Mutating a nanobody against the LexA repressor

The target is the LexA repressor from Betaproteobacteria.

Target sequence: MDKIIPIKPQAPADACSGAESFALMVLGDSMLPEFSEGEIIIIEPEGLATDGAYVLAFHHEEWIFRQLRRADDAWRLCPLNPAYPEIDIADLSAVRGVIIQKAKPGRRRALKTYVA

Starting nanobody: EVQLLESGGGEVQPGGSLRLSCAASGFTVSSYLMSWYRQAPGKQREWVSTINKDGSTFYAESVKGRFTISRDNAKNTLYLQMSSLRAEDTAVYYCAKHSGDVVDLWGRLPAYWGQGTLVTVKP

Predicted structure:
Amino acid sequence: MDKIIPIKPQAPADACSGAESFALMVLGDSMLPEFSEGEIIIIEPEGLATDGAYVLAFHHEEWIFRQLRRADDAWRLCPLNPAYPEIDIADLSAVRGVIIQKAKPGRRRALKTYVA
Amino acid sequence: EVQLLESGGGEVQPGGSLRLSCAASGFTVSSYLMSWYRQAPGKQREWVSTINKDGSTFYAESVKGRFTISRDNAKNTLYLQMSSLRAEDTAVYYCAKHSGDVVDLWGRLPAYWGQGTLVTVKP
């Protein structure tokens, strides 16, 4: 990766309010096929968390990256790779930001934009 | 109590090598994403390398091909083998334990850090 979209460091408690966007690197295969290891994703802490959005969540003291799905009157954090478990959540308090872009390594840092 | 204790830093000539160690206690190293970060004087902390639970490894572009992250599960210790060192590698190197399955490039999400070990590559 030759260039990374700059982010400001921010305390986790402030990730969902008033914060600038920031960058994470995708690891593992839980979000295959859409997100591959080594790709850089951009998190908008104040992004709108709706059905189908990709989100950063803090769940049981762990930061995780999942697709948000509506399940009746509740929500589910879903890996795109079905080998990984889904997580039921009662509300959106665990959601700390929305993925709005990713950068693919190796090809001029092309960005893909995500609309929730 | 989670503890991370880095060692192995020192002074080295350009092109030289060092091996950093991070002795961990209070958790099993192979059960978590583990990373090395570094912070040069007057600069923001930056990600260097990560080893995943399954043993796969990842490197910042600036160190790829020169640094190797590894672990010894019997000793519960994380390593960073550094070779072909350059002046720009001068920094305090930190071992970090991640909580979850993401790595941020500035090291603000990990809750557990070592105190750091200084690496100085002479100009």
């Amino acid at each position: 990766m030759d260039k990374i979209i700059p982010i400001k460091p921010q305390a986790p408690a402030d990730a969902c309010s008033g914060a600038e966007s920031f960058a994470l690197m995708v690891l593992g295969d839980s979000m295959l096929p859409e997100f591959s290891e080594g790709e850089i994703i951009i998190i908008e802490p104040e992004g709108l968390a709706t059905d189908g959005a990709y989100v950063l969540a803090f769940h049981h003291e762990e930061w995780i990256f999942r697709q948000l799905r509506r399940a009746d009157d509740a929500w589910r954090l879903c890996p795109l790779n079905p080998a990984y478990p889904e997580i039921d959540i009662a509300d959106l308090s665990a959601v700390r930001g929305v993925i709005i872009q990713k950068a693919k390594p190796g090809r001029r840092r092309a960005l893909k934009t995500y609309v929730a | 109590e989670v503890q991370l204790l880095e060692s192995g830093g020192g002074e080295v000539q350009p092109g030289g090598s060092l091996r950093l160690s991070c002795a961990a206690s209070g958790f099993t190293v192979s059960s978590y994403l583990m990373s090395w970060y570094r912070q040069a004087p007057g600069k923001q902390r930056e990600w260097v390398s990560t080893i995943n639970k399954d043993g796969s490894t990842f490197y910042a572009e600036s160190v790829k091909g020169r640094f190797t992250i590894s672990r010894d599960n019997a000793k519960n210790t994380l390593y960073l083998q550094m070779s072909s060192l350059r002046a720009e590698d001068t920094a305090v190197y930190y071992c970090a334990k991640h909580s979850g399955d993401v790595v941020d490039l500035w090291g603000r999400l990990p809750a557990y850090w070592g105190q750091g070990t200084l690496v100085t590559v002479k100009p």

All structures and binding effects here are computed predictions, not measurements.

Candidate 1, bearing arginine 108 to lysine and leucine 109 to tryptophan in CDR3, is predicted to stick to the target worse than the baseline, which for now is the starting nanobody. Arg108 rests against target Phe22, whereas lysine finds no lasting partner. Leu109 sits against target Leu24 and Trp63; tryptophan keeps Trp63 but trades Leu24 for Phe22 and Leu56, and the binder shifts. Either the lost packing or the added bulk could be responsible.

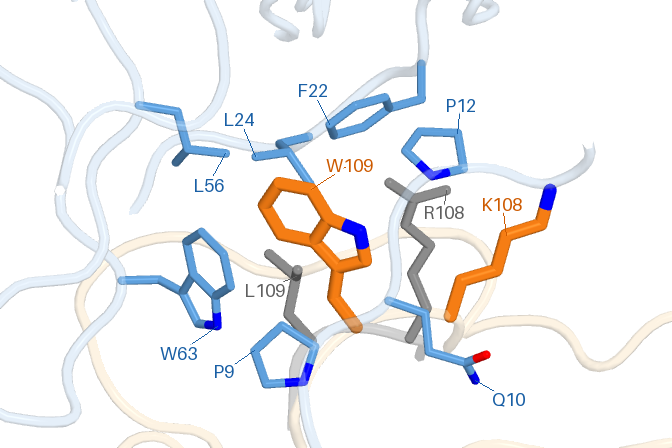
Arginine 108 to lysine and leucine 109 to tryptophan near target Phe22, Leu24 and Trp63, with old side chains gray, new ones orange and target residues blue. Dashes in these pictures mark polar contacts in a single prediction; some don't hold up in repeat predictions, and the text doesn't count them.

In candidate 2, serine 99 to aspartate with valine 103 to methionine appears to compromise predicted binding severely. Both original CDR3 residues hydrogen-bond to target strands, backbone to backbone: Ser99 with Trp63, and Val103 with Met25. The valine also touches target Leu27. The variant cannot be placed reliably. Repulsion between the aspartate and target Glu61 and Glu62 is plausible, though only an inference.

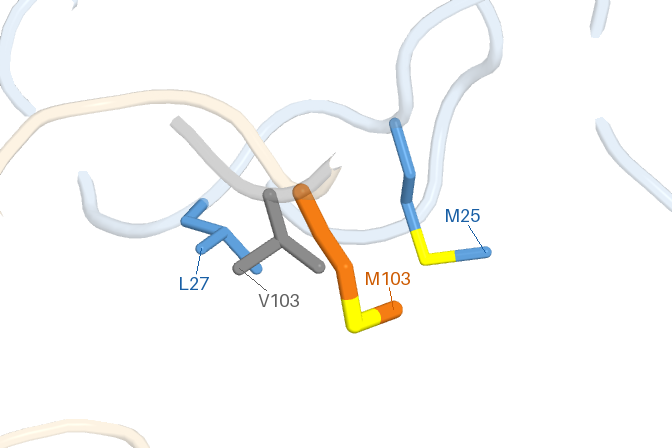
Valine 103 to methionine, beside target Met25 and Leu27.

Here is the call for candidate 3, proline 110 to glutamate: predicted binding is flat. Neither side chain at this CDR3 position stays in contact with the target, which probably explains why a charge is tolerated. The binder moves and its Leu109 gains a backbone hydrogen bond to target Trp63, with no net benefit, so proline stays.

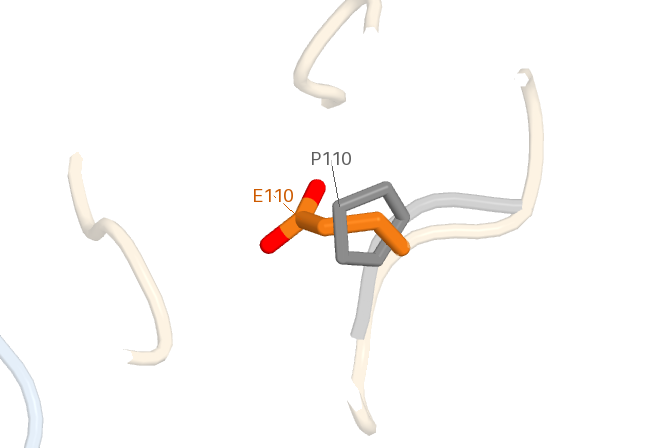
Proline 110 to glutamate, with no target residue near enough to draw.

Candidate 4, carrying alanine 111 to isoleucine in CDR3, is expected to hold the target less well than the baseline. Neither residue engages the target steadily. Elsewhere, binder Ser99 picks up target Glu62, and binder Asp101 and Val102 pick up target Phe65. These contacts don't explain the loss.

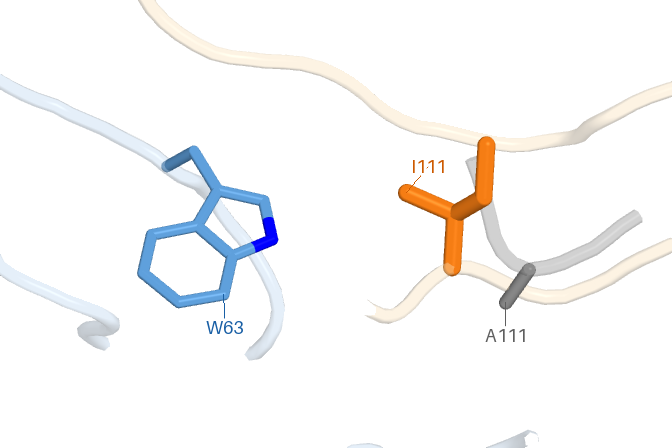
Alanine 111 to isoleucine, with target Trp63.

Per the modelling, leucine 109 to aspartate in candidate 5 appears to damage binding badly. The leucine lies against the nonpolar side chains of target Leu24 and Trp63, and with aspartate no dependable bound arrangement emerges. Pulling a carboxylate out of water and onto a greasy surface is costly, which likely compounds the loss of the leucine's packing.

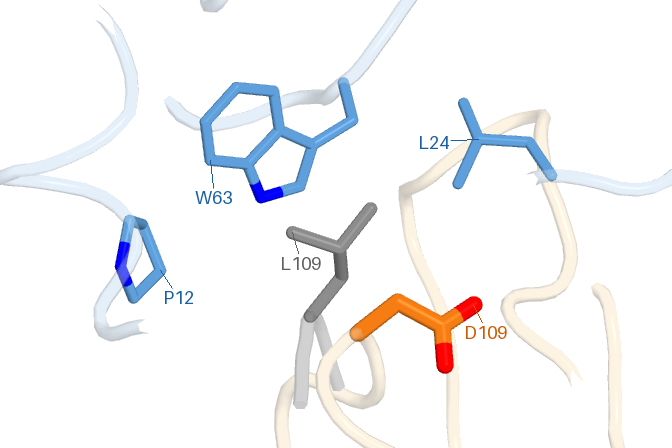
Leucine 109 to aspartate, laid onto the earlier design's pose, near target Pro12, Leu24 and Trp63.

For candidate 6, serine 99 to lysine with valine 103 to methionine, predicted binding is down. Lys99 lies along target Glu62 but lacks the serine's backbone bond to Trp63. Met103 keeps the backbone bond to target Met25 and presses against Met25 and Leu27. The binder shifts, gaining some packing elsewhere while its CDR2 Phe58 leaves target Leu27. Since this methionine also appears in candidate 2, the steeper fall there suggests that aspartate suits position 99 less than lysine does.

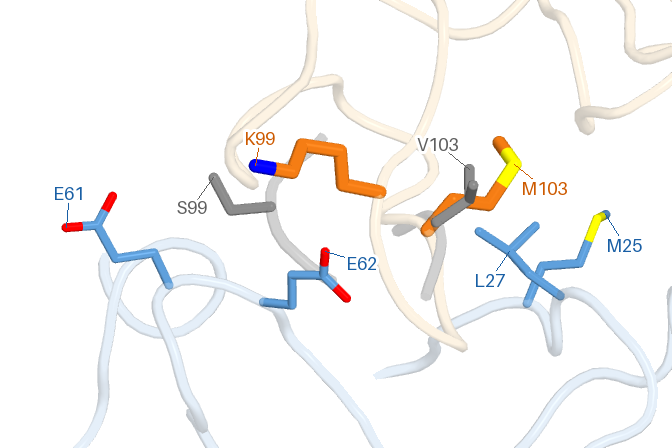
Serine 99 to lysine and valine 103 to methionine, with target Met25, Leu27, Glu61 and Glu62.

Candidate 7, with glycine 100 to tyrosine and leucine 109 to valine, is predicted to bind far worse than the baseline. Gly100 in CDR3 only grazes target Glu62 and Trp63, while Leu109 covers target Leu24 and Trp63. The variant has no trustworthy placement. Tyrosine may crowd the loop, and the shorter valine may fall short of the hydrophobic patch, but their effects can't be separated.

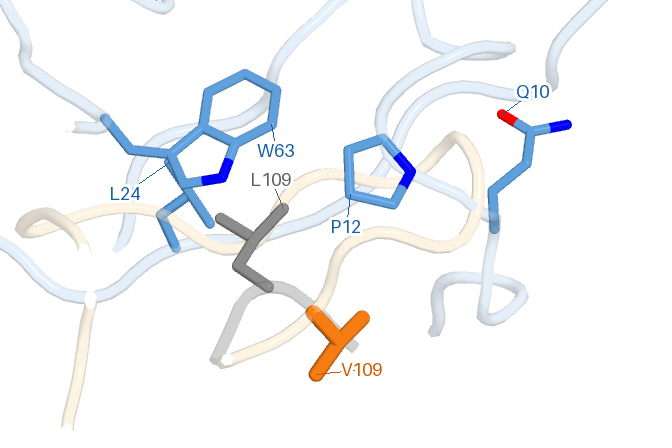
Leucine 109 to valine, laid onto the earlier design's pose, near target Leu24 and Trp63.

In candidate 8, serine 56 to tyrosine appears neutral for computed binding. The CDR2 serine just brushes target Glu37, and the tyrosine makes no persistent contact, so its ring seems to have nothing to rest on. Binder Trp106 gains packing against target Ala23, but the baseline is unchanged.

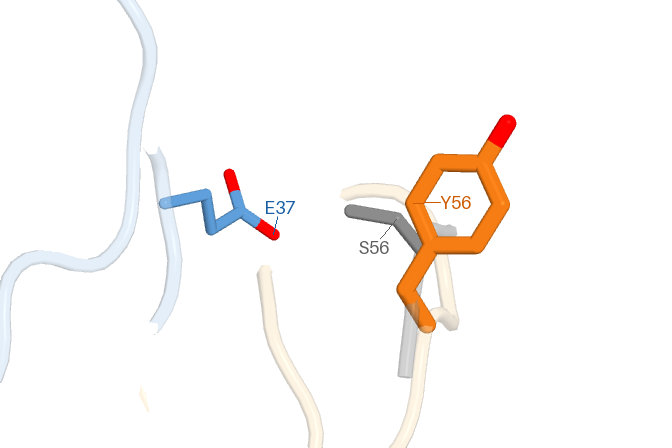
Serine 56 to tyrosine, near target Glu37.

The call for candidate 9, leucine 105 to phenylalanine with leucine 109 to isoleucine, is that predicted binding drops. Leu105 in CDR3 touches target Ala23 and Ile40, and phenylalanine extends this to Leu24 and Met25. Ile109 keeps the leucine's target partners, Leu24 and Trp63, although the binder repositions. The contacts alone don't account for the drop. Isoleucine branches closer to the backbone and may fit less comfortably, but this pair doesn't isolate it.

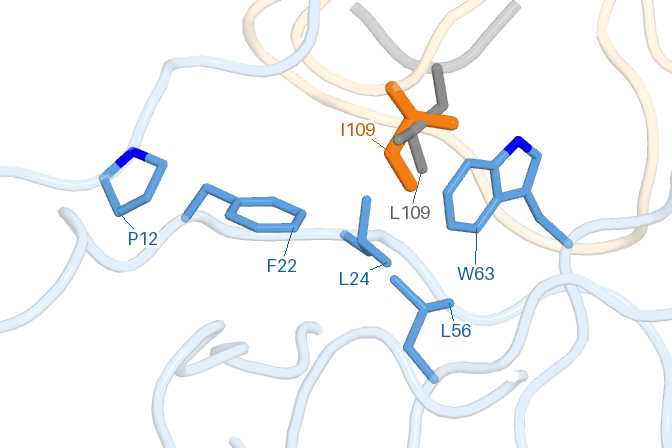
Leucine 109 to isoleucine, among target Phe22, Leu24, Leu56 and Trp63.

Candidate 10, bearing tryptophan 106 to asparagine, is expected to stick about as well as the baseline. The CDR3 tryptophan has no stable target partner here. Asparagine meets target Phe22 and hydrogen-bonds to the backbone of Ala23 as the binder shifts. That bond may merely replace one made with water, and the mutation isn't kept.

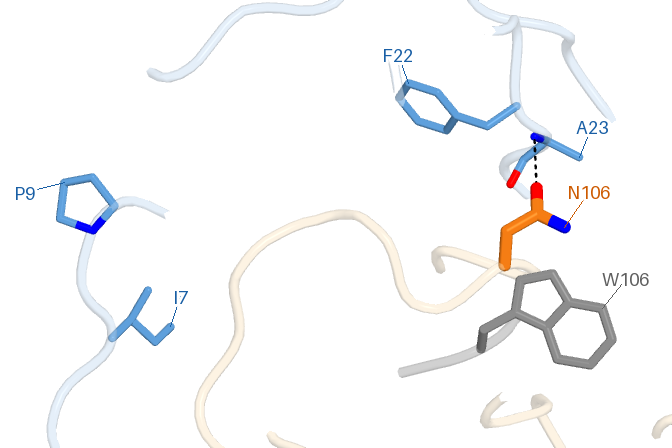
Tryptophan 106 to asparagine, near target Phe22 and Ala23.

Per the prediction, glycine 100 to serine in candidate 11 appears to weaken binding. Where glycine hardly reaches the target, serine hydrogen-bonds to Glu62. However, the binder shifts, and despite some new packing, its Ser99 and Asp101 both lose their backbone bonds to target Trp63. Glycine can adopt backbone angles that other residues find difficult, and the loop may need that freedom to pair with this strand.

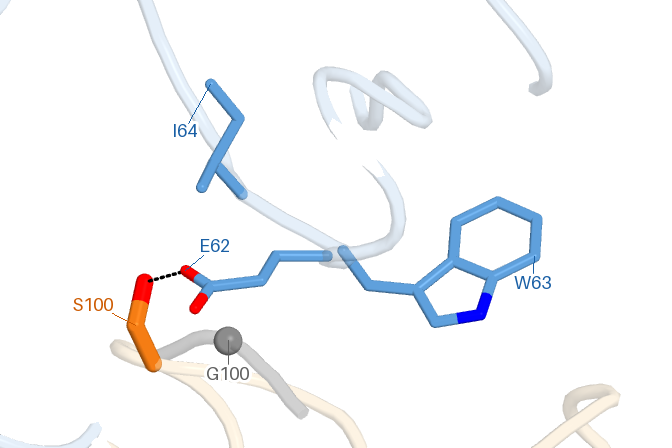
Glycine 100 to serine, beside target Glu62, Trp63 and Ile64.

For candidate 12, glycine 100 to arginine with leucine 109 to isoleucine, predicted binding is sharply down. Glycine's light touch on target Glu62 and Trp63, and leucine's packing on Leu24 and Trp63, give way to a complex too uncertain to read. Ile109 still allows a defined placement in candidate 9, so suspicion leans toward the bulky arginine, even with acidic target residues nearby.

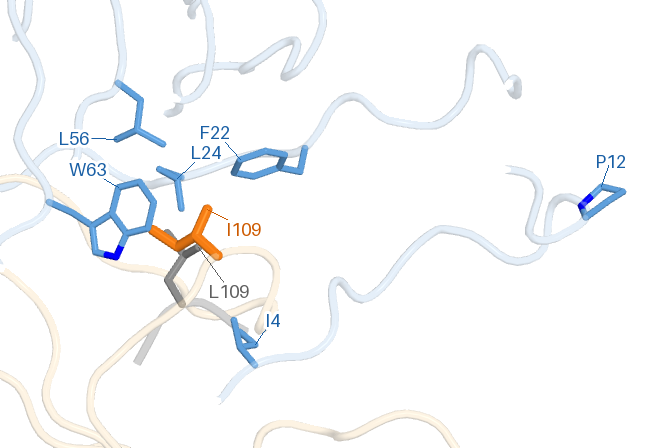
Leucine 109 to isoleucine, with target Pro12, Phe22, Leu24 and Trp63.

Candidate 13, carrying leucine 33 to isoleucine and arginine 108 to tyrosine, is predicted to grip the target better than the baseline. The partners stay the same: position 33 in CDR1 meets target Leu27, and position 108 meets target Phe22. An aromatic ring may suit that phenylalanine better than a flexible, charged arginine, or isoleucine may fit Leu27 more snugly. Neither can be credited alone, and both enter the new baseline.

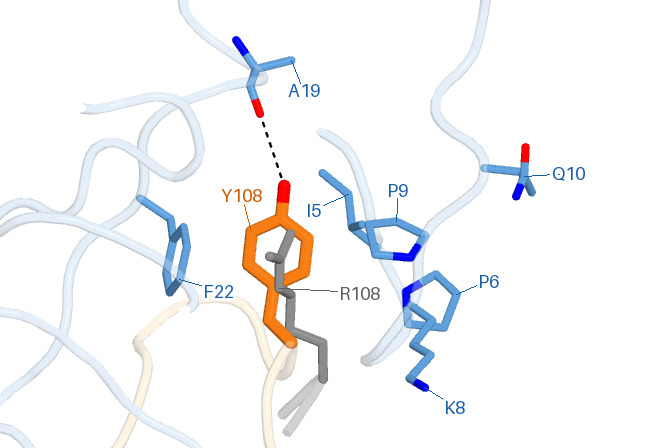
Arginine 108 to tyrosine, near target Lys8, Pro9 and Phe22.

In candidate 14, proline 110 to valine appears to leave modelled binding unchanged. Like proline, valine has no steady hold on the target, although binder Val102 gains contact with target Leu56. With both a charged and a nonpolar replacement tolerated, this side chain seems to matter little. Proline stays.

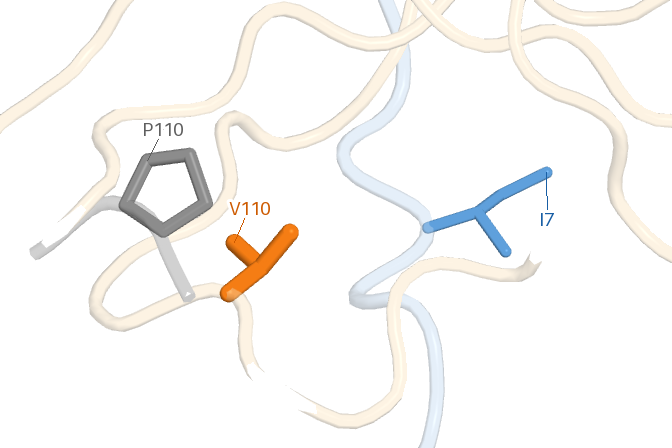
Proline 110 to valine, with target Ile7.

Here is the call for candidate 15, serine 99 to arginine: expected binding is level. Arginine preserves the backbone bond to target Trp63, adds a salt bridge with target Glu61 and leans on the target's Phe58, while the binder shifts. The cost of ordering and desolvating a long, charged side chain may cancel those gains, and serine is retained.

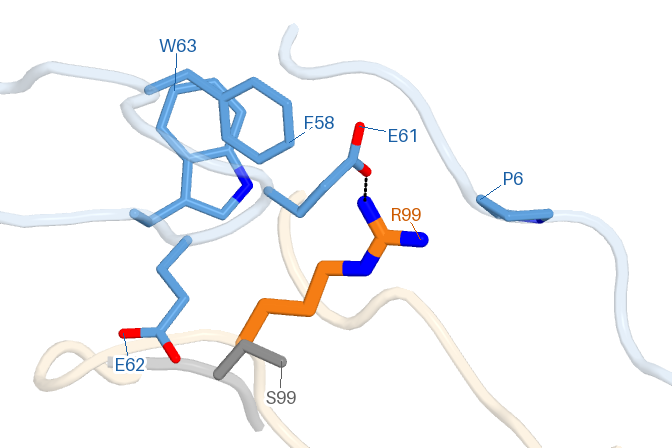
Serine 99 to arginine, among target Phe58, Glu61, Glu62 and Trp63.

Candidate 16, with leucine 109 to alanine, is predicted to stick far worse than the baseline. In this baseline the leucine nestles against target Phe22 and Trp63 and makes a backbone hydrogen bond to Trp63. Alanine keeps none of that, and as the binder moves, its Leu105 loses both packing and backbone pairing with target Ala23. Alanine adds no charge, so the leucine's nonpolar bulk itself seems to anchor this stretch of CDR3.

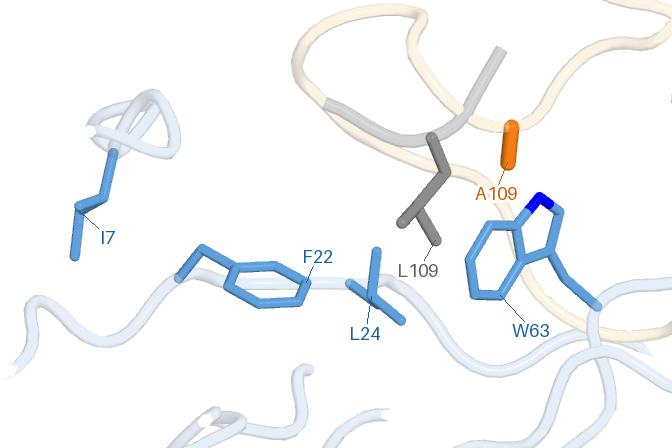
Leucine 109 to alanine, near target Phe22, Leu24 and Trp63.

Per the modelling, leucine 105 to phenylalanine in candidate 17 appears to boost binding. The ring keeps target Ala23 and Ile40 and also reaches Pro9 and Leu24, though the backbone bond to Ala23 goes. The binder resettles: its Tyr108 and Leu109 leave target Phe22, its Asn52 meets target Leu27, and its Asp54 approaches the similarly charged target Glu37. Broader hydrophobic coverage plausibly outweighs the costs, and Phe105 joins the baseline. This points toward Ile109 as the problem in candidate 9, although the backgrounds also differ at positions 33 and 108.

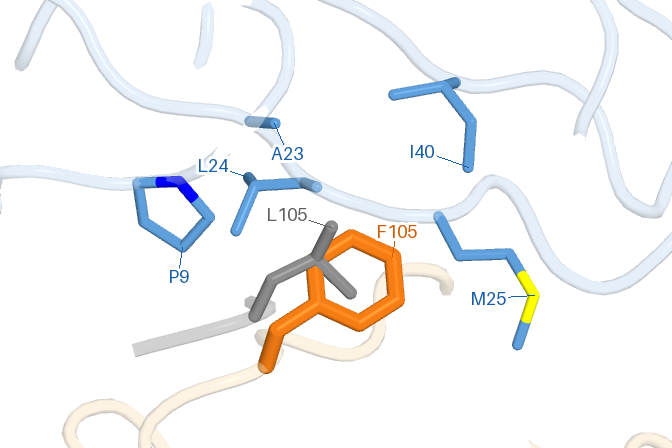
Leucine 105 to phenylalanine, with target Pro9, Ala23, Leu24 and Ile40.

For candidate 18, phenylalanine 105 to leucine with tyrosine 108 to arginine, predicted binding is down. Leu105 recovers the backbone bond to target Ala23 but gives up Pro9 and Leu24. Arg108 exchanges the tyrosine's contact with target Pro12 for packing on Phe22, plus a salt bridge and hydrogen bond to Glu20. Meanwhile binder Asp101 loses its bond to target Phe65, and binder Val102 comes off target Trp63 and Phe65. The polar gains apparently don't cover these losses, so both aromatic residues stay.

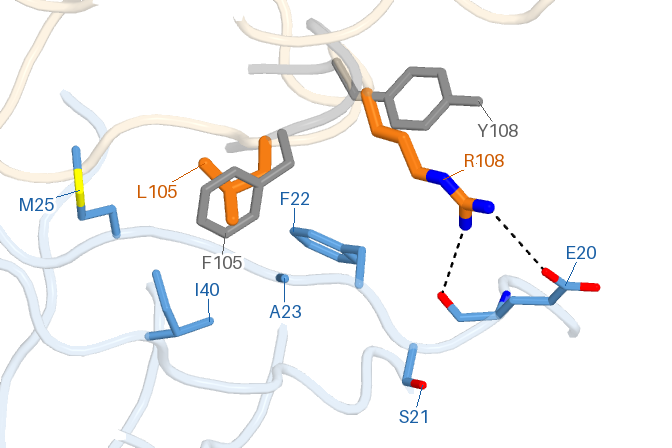
Phenylalanine 105 to leucine and tyrosine 108 to arginine, with the old binder laid onto the new pose, near target Glu20, Phe22, Ala23 and Ile40.

The best design overall is candidate 17, which combines leucine 33 to isoleucine, leucine 105 to phenylalanine and arginine 108 to tyrosine. It is predicted to bind far better than the starting nanobody, with moderate confidence in the modelled interface.

Final sequence: EVQLLESGGGEVQPGGSLRLSCAASGFTVSSYIMSWYRQAPGKQREWVSTINKDGSTFYAESVKGRFTISRDNAKNTLYLQMSSLRAEDTAVYYCAKHSGDVVDFWGYLPAYWGQGTLVTVKP

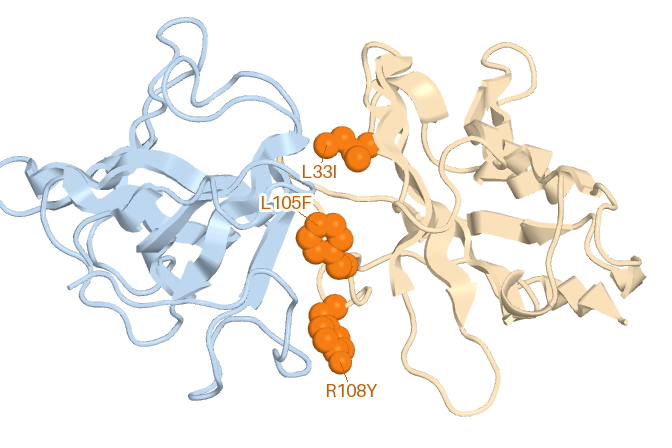
The whole final complex, with the target pale blue, the binder pale orange and the side chains that differ from the start as orange spheres.

For this target, the predictions favor a CDR3 that pairs its backbone with the target's strands and covers the nonpolar surface beside them. Binder Ser99 and Asp101 pair with target Trp63, and binder Val103 with target Met25. Asp101 also forms a salt bridge with target Arg66, while binder Val102 sits against target Leu24, Trp63 and Phe65. Outside CDR3, the binder's hydrophobic Ile33, Trp47 and Phe58 cover target Met25 and Leu27 between them.

The favored binder side chains are glycine at 100, phenylalanine at 105 over target Ala23 and Ile40, and leucine at 109 against target Leu24 and Trp63. Tyrosine at 108 belongs to the favored combination, though it is never tested alone. The predictions argue against replacing Gly100 or Leu109, since every candidate that does so fares worse, and against isoleucine at 111 or methionine at 103 paired with aspartate or lysine at 99. The mutations tried at 56, 106 and 110 make little difference. Throughout, well-fitted nonpolar packing seems to do more for predicted binding than an extra hydrogen bond or salt bridge.